User: What is the target?

Model: It is a putative bacterial pre-16S rRNA nuclease.

User: Here are the sequences.

Target: MIVLALDPGSRRVGVALSDPGGSFAFPQPPIEVTAGDGHLAAIARLVAERQVERIVVGLPIGLDGREGPAAKSARRFAAAVERATGRPVELFDERFTTTQAHREMIAAGRKRKHRRGAVDSAAAALLLESWLAARQEPHP

Starting binder, 65 residues: EVEEELKRFRSIFEDLIKSFKDMVEELKEEDDEVDEEDVKIVMSVFRRQLKKLIREFRRFLKRLQ

Computed backbone of the complex, before any changes:
């Protein structure tokens, strides 16, 4: 199953894809955010070209379980992607990402004077890795 | 069966290399100055996937014994 993870930012959308077996997460070139719907069309094209079956968007909820402006923005983005692709989009709670150290490293990169597209895609890959790991947990 | 698994590992490795090359190009296309912290973040992601690939490949080789 090929899974697409998206990490939306103000200027760019971070992108990661899984392998067909759904075991690895590969950062991909980011997609530029435009005033129009150009980035949504680019996402839809990628979904069709790579035969993506599932889309994941990070949901940045604080450790206290409260949603702020970033979470609301992520929900709006997920809805727009669902409309543009015709694929259901899963919001994944970022509190369940792999390690706290990796989350802090990504957050530190995001606090810089401007965000790098490659860092956005690295964040998407870490999100995807966590999502894939959560699906492989055994449940008797 | 062995041949199918080797093709799978090859395909994953090729995808990882292509992803790495694309991300290096993204870092170069940024402004005047490449930030060392950004490079460390990107490299850590690739290190994680490569380490996982090596671990899975070693596990596969063990099954052949």
């Amino acid at each position: 199953m090929i899974v697409l993870a998206l990490d939306p930012g103000s200027r760019r959308v971070g992108v990661a894809l899984s392998d067909p077996g759904g075991s690895f997460a590969f950062p991909q070139p980011p997609i530029e955010v435009t005033a129009g719907d150009g980035h949504l069309a680019a996402i839809a094209r990628l979904v069709a070209e790579r035969q993506v079956e599932r889309i994941v968007v990070g949901l940045p909820i604080g450790l206290d379980g409260r949603e702020g402006p970033a979470a609301k923005s992520a929900r709006r983005f997920a809805a727009a992607v669902e409309r543009a692709t015709g694929r259901p989009v899963e919001l994944f709670d970022e509190r369940f990402t792999t390690t706290q150290a990796h989350r802090e490293m990504i957050a530190a990169g995001r606090k810089r004077k401007h965000r790098r597209g490659a860092v956005d895609s690295a964040a998407a890959a870490l999100l995807l890795e966590s999502w894939l790991a959560a699906r492989q947990e055994p449940h008797p | 069966e062995v041949e199918e698994e080797l093709k799978r590992f090859r395909s994953i490795f090729e995808d990882l290399i292509k992803s790495f090359k694309d991300m290096v190009e993204e870092l170069k296309e940024e402004d005047d100055e490449v930030d060392e912290e950004d490079v460390k973040i990107v490299m850590s992601v690739f290190r994680r996937q490569l380490k996982k690939l090596i671990r899975e490949f070693r596990r596969f080789l063990k099954r052949l014994q």

Where is the site?

Model: The binder's two helices lie against the target's Phe24 to Pro30 stretch and helical residues including His102, Met105, Ala118, Ala122 and Glu129. Its connecting loop faces the target's Arg112 and Arg116. All structures and binding changes here are computational predictions, not observations. Each candidate is compared with the template, the best design so far.

User: With R8Q and F46L, does the binder hold on as well as before?

Model: Yes, about as well, the model predicts. In the first helix, Arg8 only grazes the target's Phe24, and glutamine makes no lasting contact. In the second, Leu46 covers the target's Pro27 as phenylalanine does, suggesting that an aromatic ring is optional. The starting design remains the template.

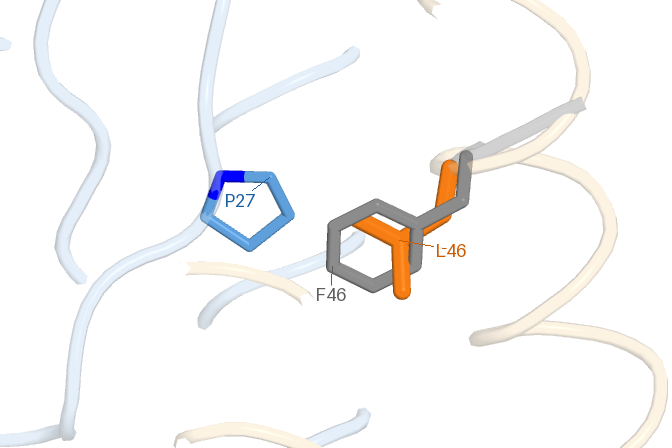
F46L beside target Pro27, with the old side chain gray, the new one orange and target residues blue. Only one of the repeated predictions is pictured each time, with dashes for its possible hydrogen bonds; the text counts only contacts that most of the models share.

User: Do E37L, R48K and E56M improve binding, or are they a liability?

Model: Neither; they are predicted to be neutral, so the template stays. Position 37 trades the target's Arg112 for Ala108. Lys48 loses the target's His102 but keeps the positive charge that pairs with its Glu129. Met56, like glutamate, reaches the target's Phe24.

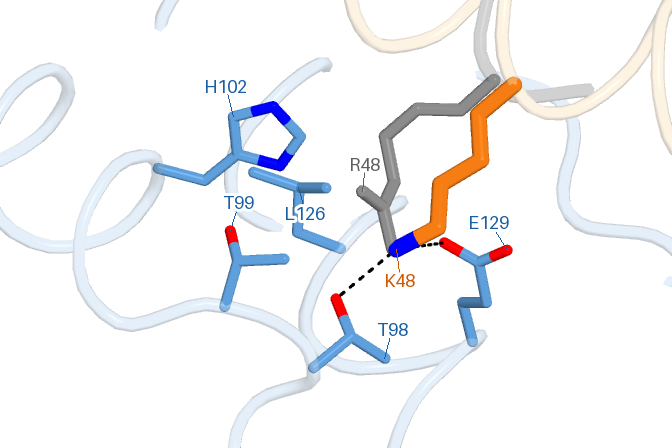
R48K with target His102, Leu126 and Glu129.

User: Which direction does binding move with E33D, K52H and E56P?

Model: Downward, in the prediction, so all are dropped. Loop residue Asp33 keeps its backbone hydrogen bond to the target's Arg116. His52 trades a hydrogen bond to the target's Ser23 backbone for one to Glu129. Pro56 loses the target's Phe24 and may distort the second helix.

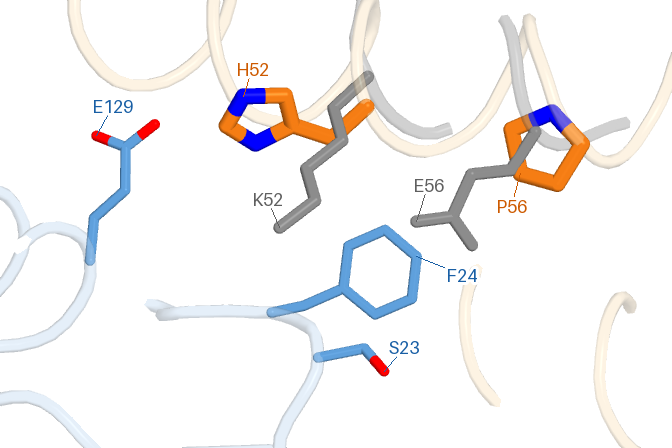
K52H and E56P with target Ser23, Phe24 and Glu129.

User: Do D38Y, K52P and L53F strengthen or weaken the complex?

Model: They are predicted to weaken it greatly and are discarded. In the template, Asp38 touches the target's Val119, while Lys52 and Leu53 meet its Phe24. The candidate cannot be placed reliably, so its contacts are unknown. A mid-helix proline and added bulk are both plausible causes.

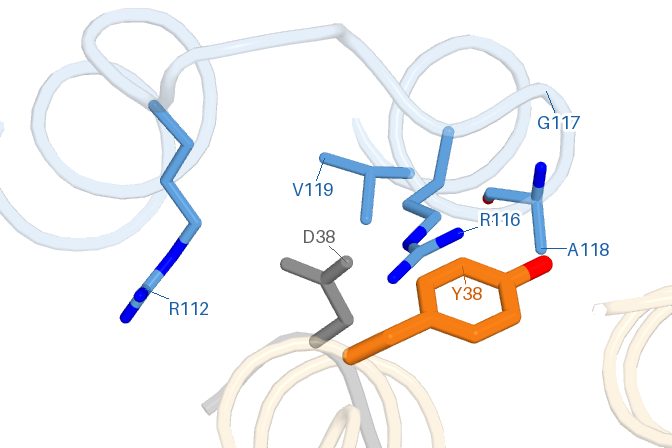
D38Y, laid onto the template's pose, with target Arg112, Arg116 and Val119.

User: Evaluate Q49N and L53V against the template.

Model: The candidate probably matches the template, which stays. Asn49 preserves glutamine's hydrogen bond to the target's Ala25 backbone, and Val53 still touches its Phe24. Shorter side chains of similar chemistry apparently suffice here.

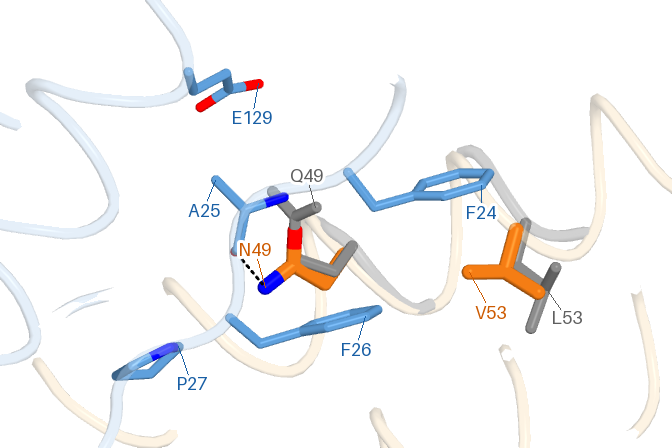
Q49N and L53V with target Phe24, Ala25 and Phe26.

User: Rate L16M, S19F and D22E as modifications to binding.

Model: Very harmful, the model suggests, so none is kept. In the first helix, Met16 retains the target's Phe26, but Glu22 only brushes the Pro29 that aspartate rests against. Phe19 meets the target's Phe26 and Gln28 yet lacks serine's hydroxyl for bonding to the Pro27 backbone. Its bulk may crowd this strand.

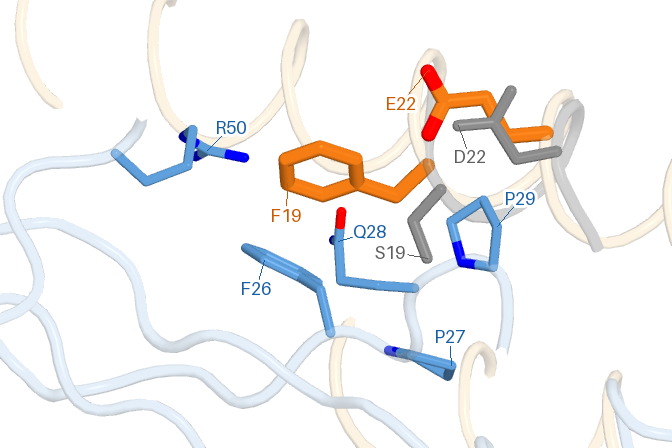
S19F and D22E with target Phe26, Pro27, Gln28 and Pro29.

User: Does the E30W, V42K, E56S candidate grip as well as the template?

Model: No, its predicted grip is far weaker, and it is dropped. Trp30 loses glutamate's faint contacts with the target's Arg12 and Arg116, and Ser56 loses its Phe24. Lys42 meets the target's Ala122 instead of Ala118, bringing charge to a nonpolar patch. That may explain why the binder shifts and its Met23 leaves the target's Pro27 to Pro29.

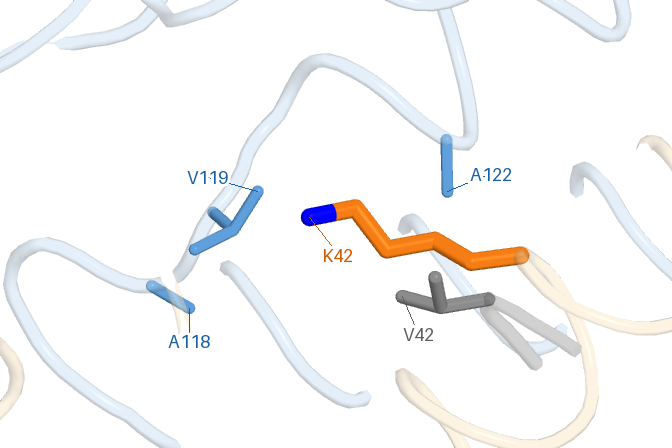
V42K with target Ala118, Val119 and Ala122.

User: Are D22L and K52Q an improvement or a liability?

Model: Neither, by prediction, so the template stands. Leu22 rests on the target's Pro29 as aspartate does. Gln52 keeps lysine's contacts with the target's Ser23 backbone and Phe24, so neither charge seems essential.

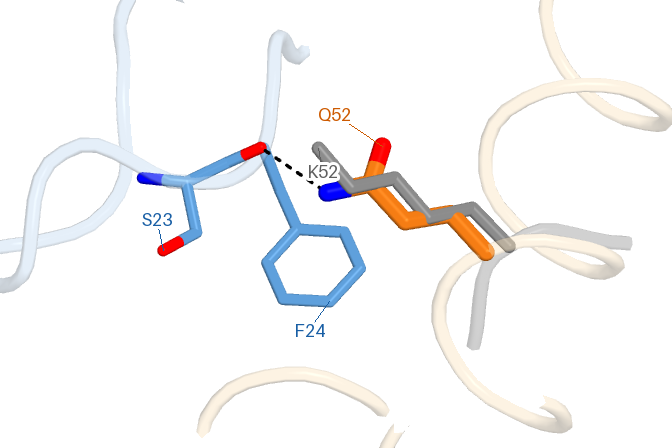
K52Q with target Ser23 and Phe24.

User: Which way does binding go with D15E, D32G and D35P?

Model: Upward, as modelled, and this candidate becomes the template. The longer Glu15 keeps the target's Phe26 and adds a salt bridge to its Arg50. In the loop, Gly32 gains a backbone hydrogen bond to the target's Arg116. Pro35 gives up a salt bridge to the target's Arg112 but lies against both it and Arg116. Glycine and proline may shape the loop favorably, though no replacement can be credited alone.

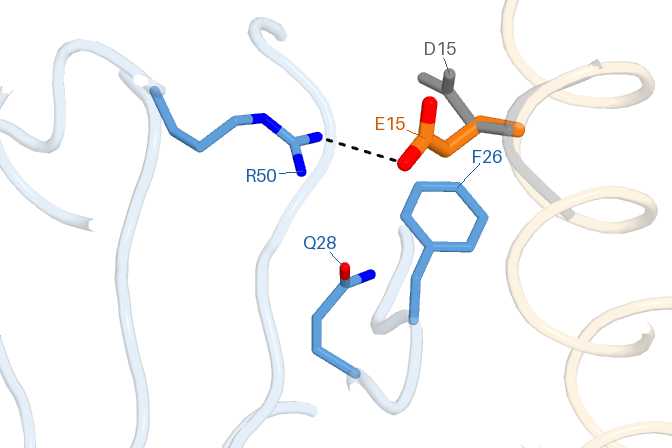
D15E with target Phe26, Gln28 and Arg50.

User: Do E30D, V34P and F46H make the complex stronger or weaker?

Model: Neither, according to the model, and none is adopted. Asp30's salt bridge is to the target's Arg116, whereas glutamate's is to Arg12. Pro34 sits against that Arg116, which valine only skims, and His46 keeps the target's Pro27. These small exchanges may balance out.

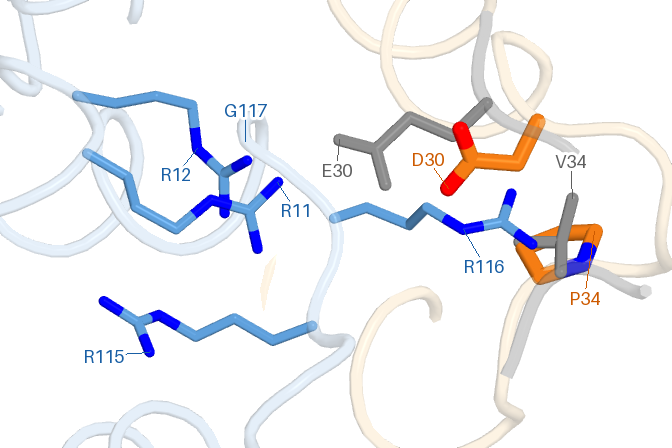
E30D and V34P with target Arg11, Arg12 and Arg116.

User: How do E26D, S44E and V45M compare with the template?

Model: They probably underperform it by a wide margin and are discarded. Asp26 leaves the target's Pro29 and Pro30, bonding instead to the Gly117 and Ala118 backbone. Glu44 presses on the target's His102, which serine hardly reaches, and Met45 adds its Ala125 to valine's contacts. The binder's loop loses hydrogen bonds to the target's Arg116, perhaps because the larger residues unseat it.

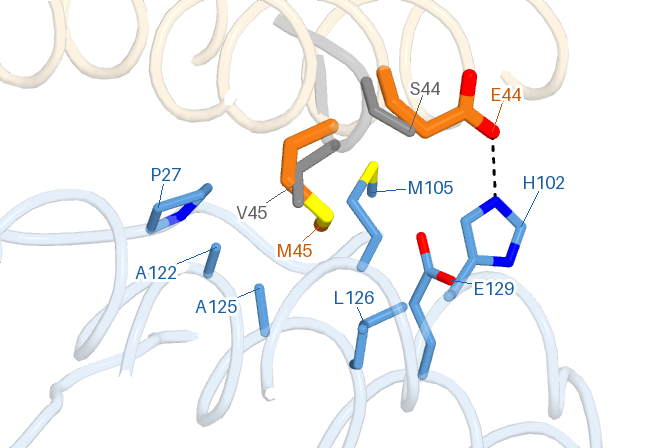
V45M and S44E with target Pro27, His102, Ala122 and Ala125.

User: How would you rate M23K, G32T and L53K?

Model: Severely harmful, most likely, so the template stays. No trustworthy placement emerges. The template's Met23 covers the target's Pro27 to Pro29 and Ala118, and its Leu53 meets the target's Phe24, so lysines may put charge on nonpolar surfaces. Threonine may also hinder a loop shape that glycine allows.

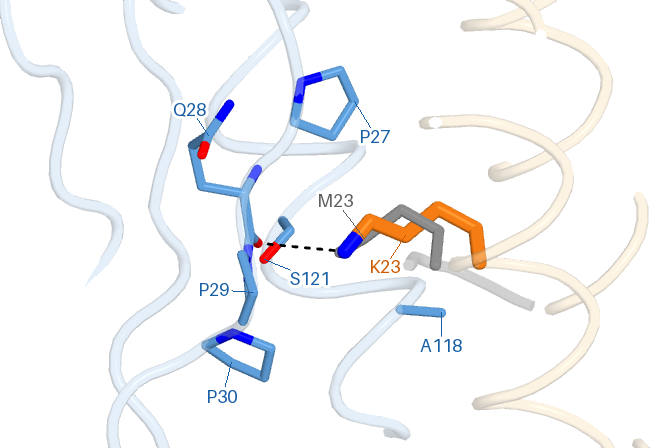
M23K with target Pro27, Gln28, Pro29 and Ala118.

User: With Q49R and E56I, is the target held as firmly?

Model: No, much less firmly in the prediction, and both are dropped. Arg49 keeps the hydrogen bond to the target's Ala25 backbone, adds one to Ala125 and forms a salt bridge with Glu129. Ile56 still touches the target's Phe24. These contacts do not explain the loss.

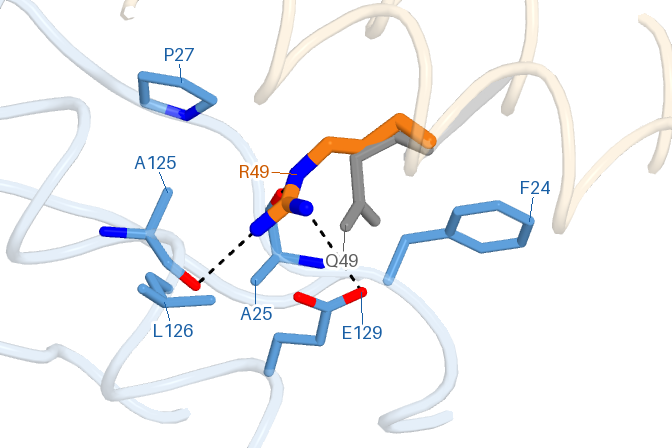
Q49R with target Ala25, Ala125 and Glu129.

User: Do L16I and D31A help binding or hurt it?

Model: Neither is expected, and the template is unchanged. Ile16 covers the target's Phe26 as leucine does, though the binder's Ser19 now touches the target's Pro27 without a hydrogen bond. Position 31 binds the target's Arg116 through its backbone, which alanine can also do.

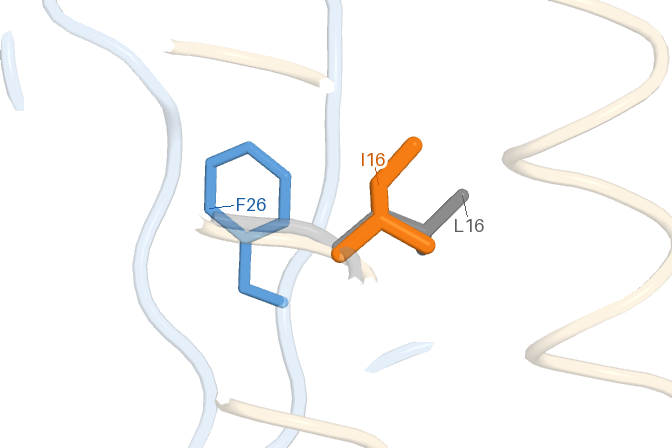
L16I beside target Phe26.

User: Where does binding move with E29K and F46H?

Model: Upward, the model predicts, making this the new template. Lys29, ending the first helix, loses glutamate's slight touch on the target's Arg116, while His46 stays on its Pro27. The contacts do not account for the gain, and F46H also appears in an earlier neutral candidate, so its contribution is uncertain.

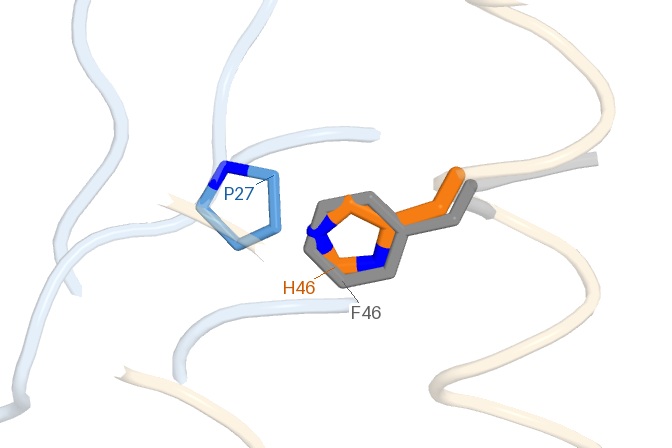
F46H beside target Pro27.

User: Do M23F, I41F and H46Q tighten or loosen the complex?

Model: They are predicted to loosen it considerably, so none is kept. Phe23 retains the target's Ala118 but loses Pro27 to Pro29, and Gln46 scarcely reaches that Pro27. Phe41 spreads beyond isoleucine's patch around the target's Met105 and Val119 to His102, Ala122 and Leu126. The rigid rings may pry the binder off the target's strand.

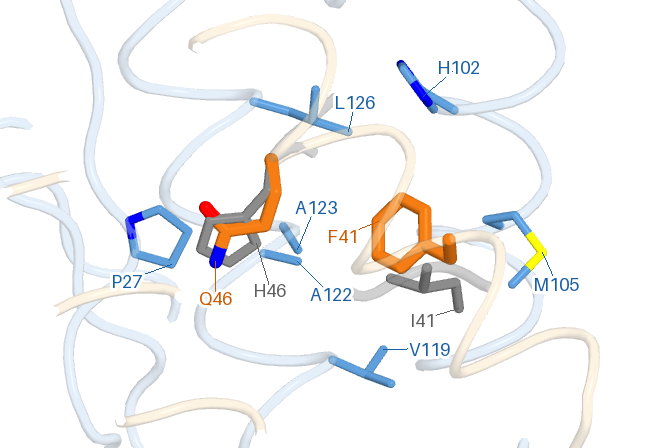
I41F and H46Q with target Pro27, Met105, Val119 and Leu126.

User: Assess V34E and E56T relative to the template.

Model: They probably fall short of it and are dropped. Unlike valine, Glu34 forms a salt bridge with the target's Arg112, but the binder's Asp31 and Pro35 lose the target's Arg116. The shorter Thr56 hardly reaches the target's Phe24. Either loss could outweigh the new charge pair.

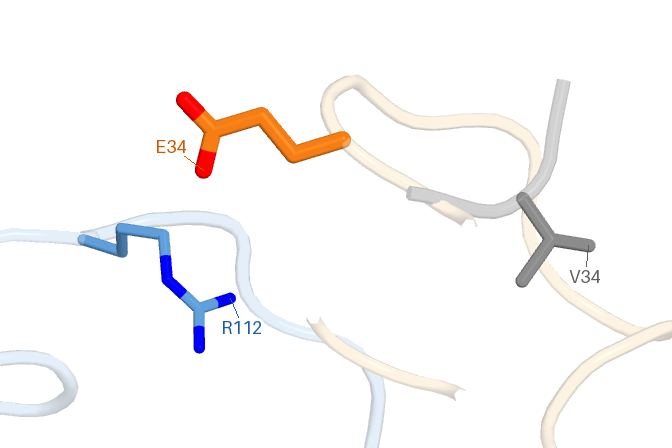
V34E beside target Arg112, with the old binder laid onto the new pose.

User: What is your rating of K7R and E30D?

Model: Neutral, most likely, so the template stays. Neither residue at position 7 makes steady target contact. Asp30 loses glutamate's salt bridges to the target's Arg11 and Arg12 but keeps its backbone bond to Arg116, suggesting those bridges add little.

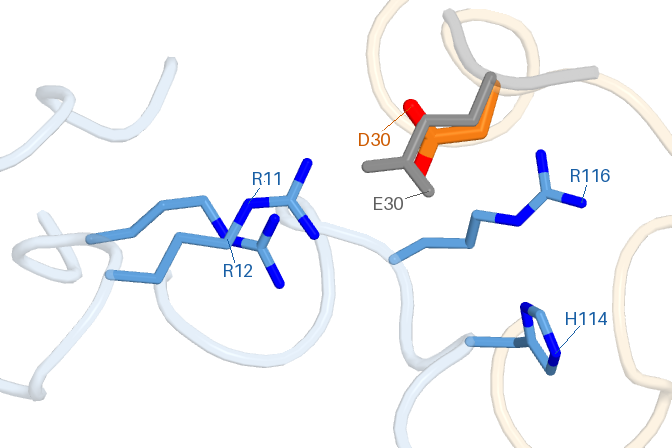
E30D with target Arg11, Arg12 and Arg116.

User: Which design is best overall?

Model: The one carrying D15E, E29K, D32G, D35P and F46H. It is predicted to bind far better than the start, with a confidently modelled interface.

Final sequence: EVEEELKRFRSIFEELIKSFKDMVEELKKEDGEVPEEDVKIVMSVHRRQLKKLIREFRRFLKRLQ

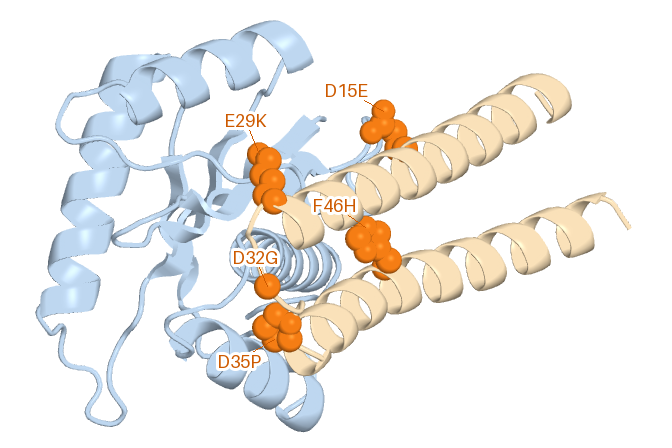
The final complex, with the target pale blue, the binder pale orange and side chains differing from the start as orange spheres.

User: What does this target want from a binder?

Model: The predictions favor moderately sized nonpolar side chains at the center: the binder's Met23, Ile41, Val42 and Val45 against the target's Pro27, Met105, Ala118 and Ala122. Leucine or isoleucine at 16 suits the target's Phe26, and leucine or valine at 53 suits its Phe24.

They also favor binder Ser19, an amide at 49, and lysine or glutamine at 52, facing the target's backbone. The binder's Glu15 and a basic residue at 48 complement the target's Arg50 and Glu129, while a long side chain at 56 reaches its Phe24. A loop containing Gly32 and Pro35 offers its backbone to the target's Arg116.

The predictions argue against prolines within the second helix, lysines on nonpolar patches, and extra bulk at 19, 23, 41 or 45. Since replacements come in groups, these cautions are inferences, and added contacts alone do not ensure better predicted binding.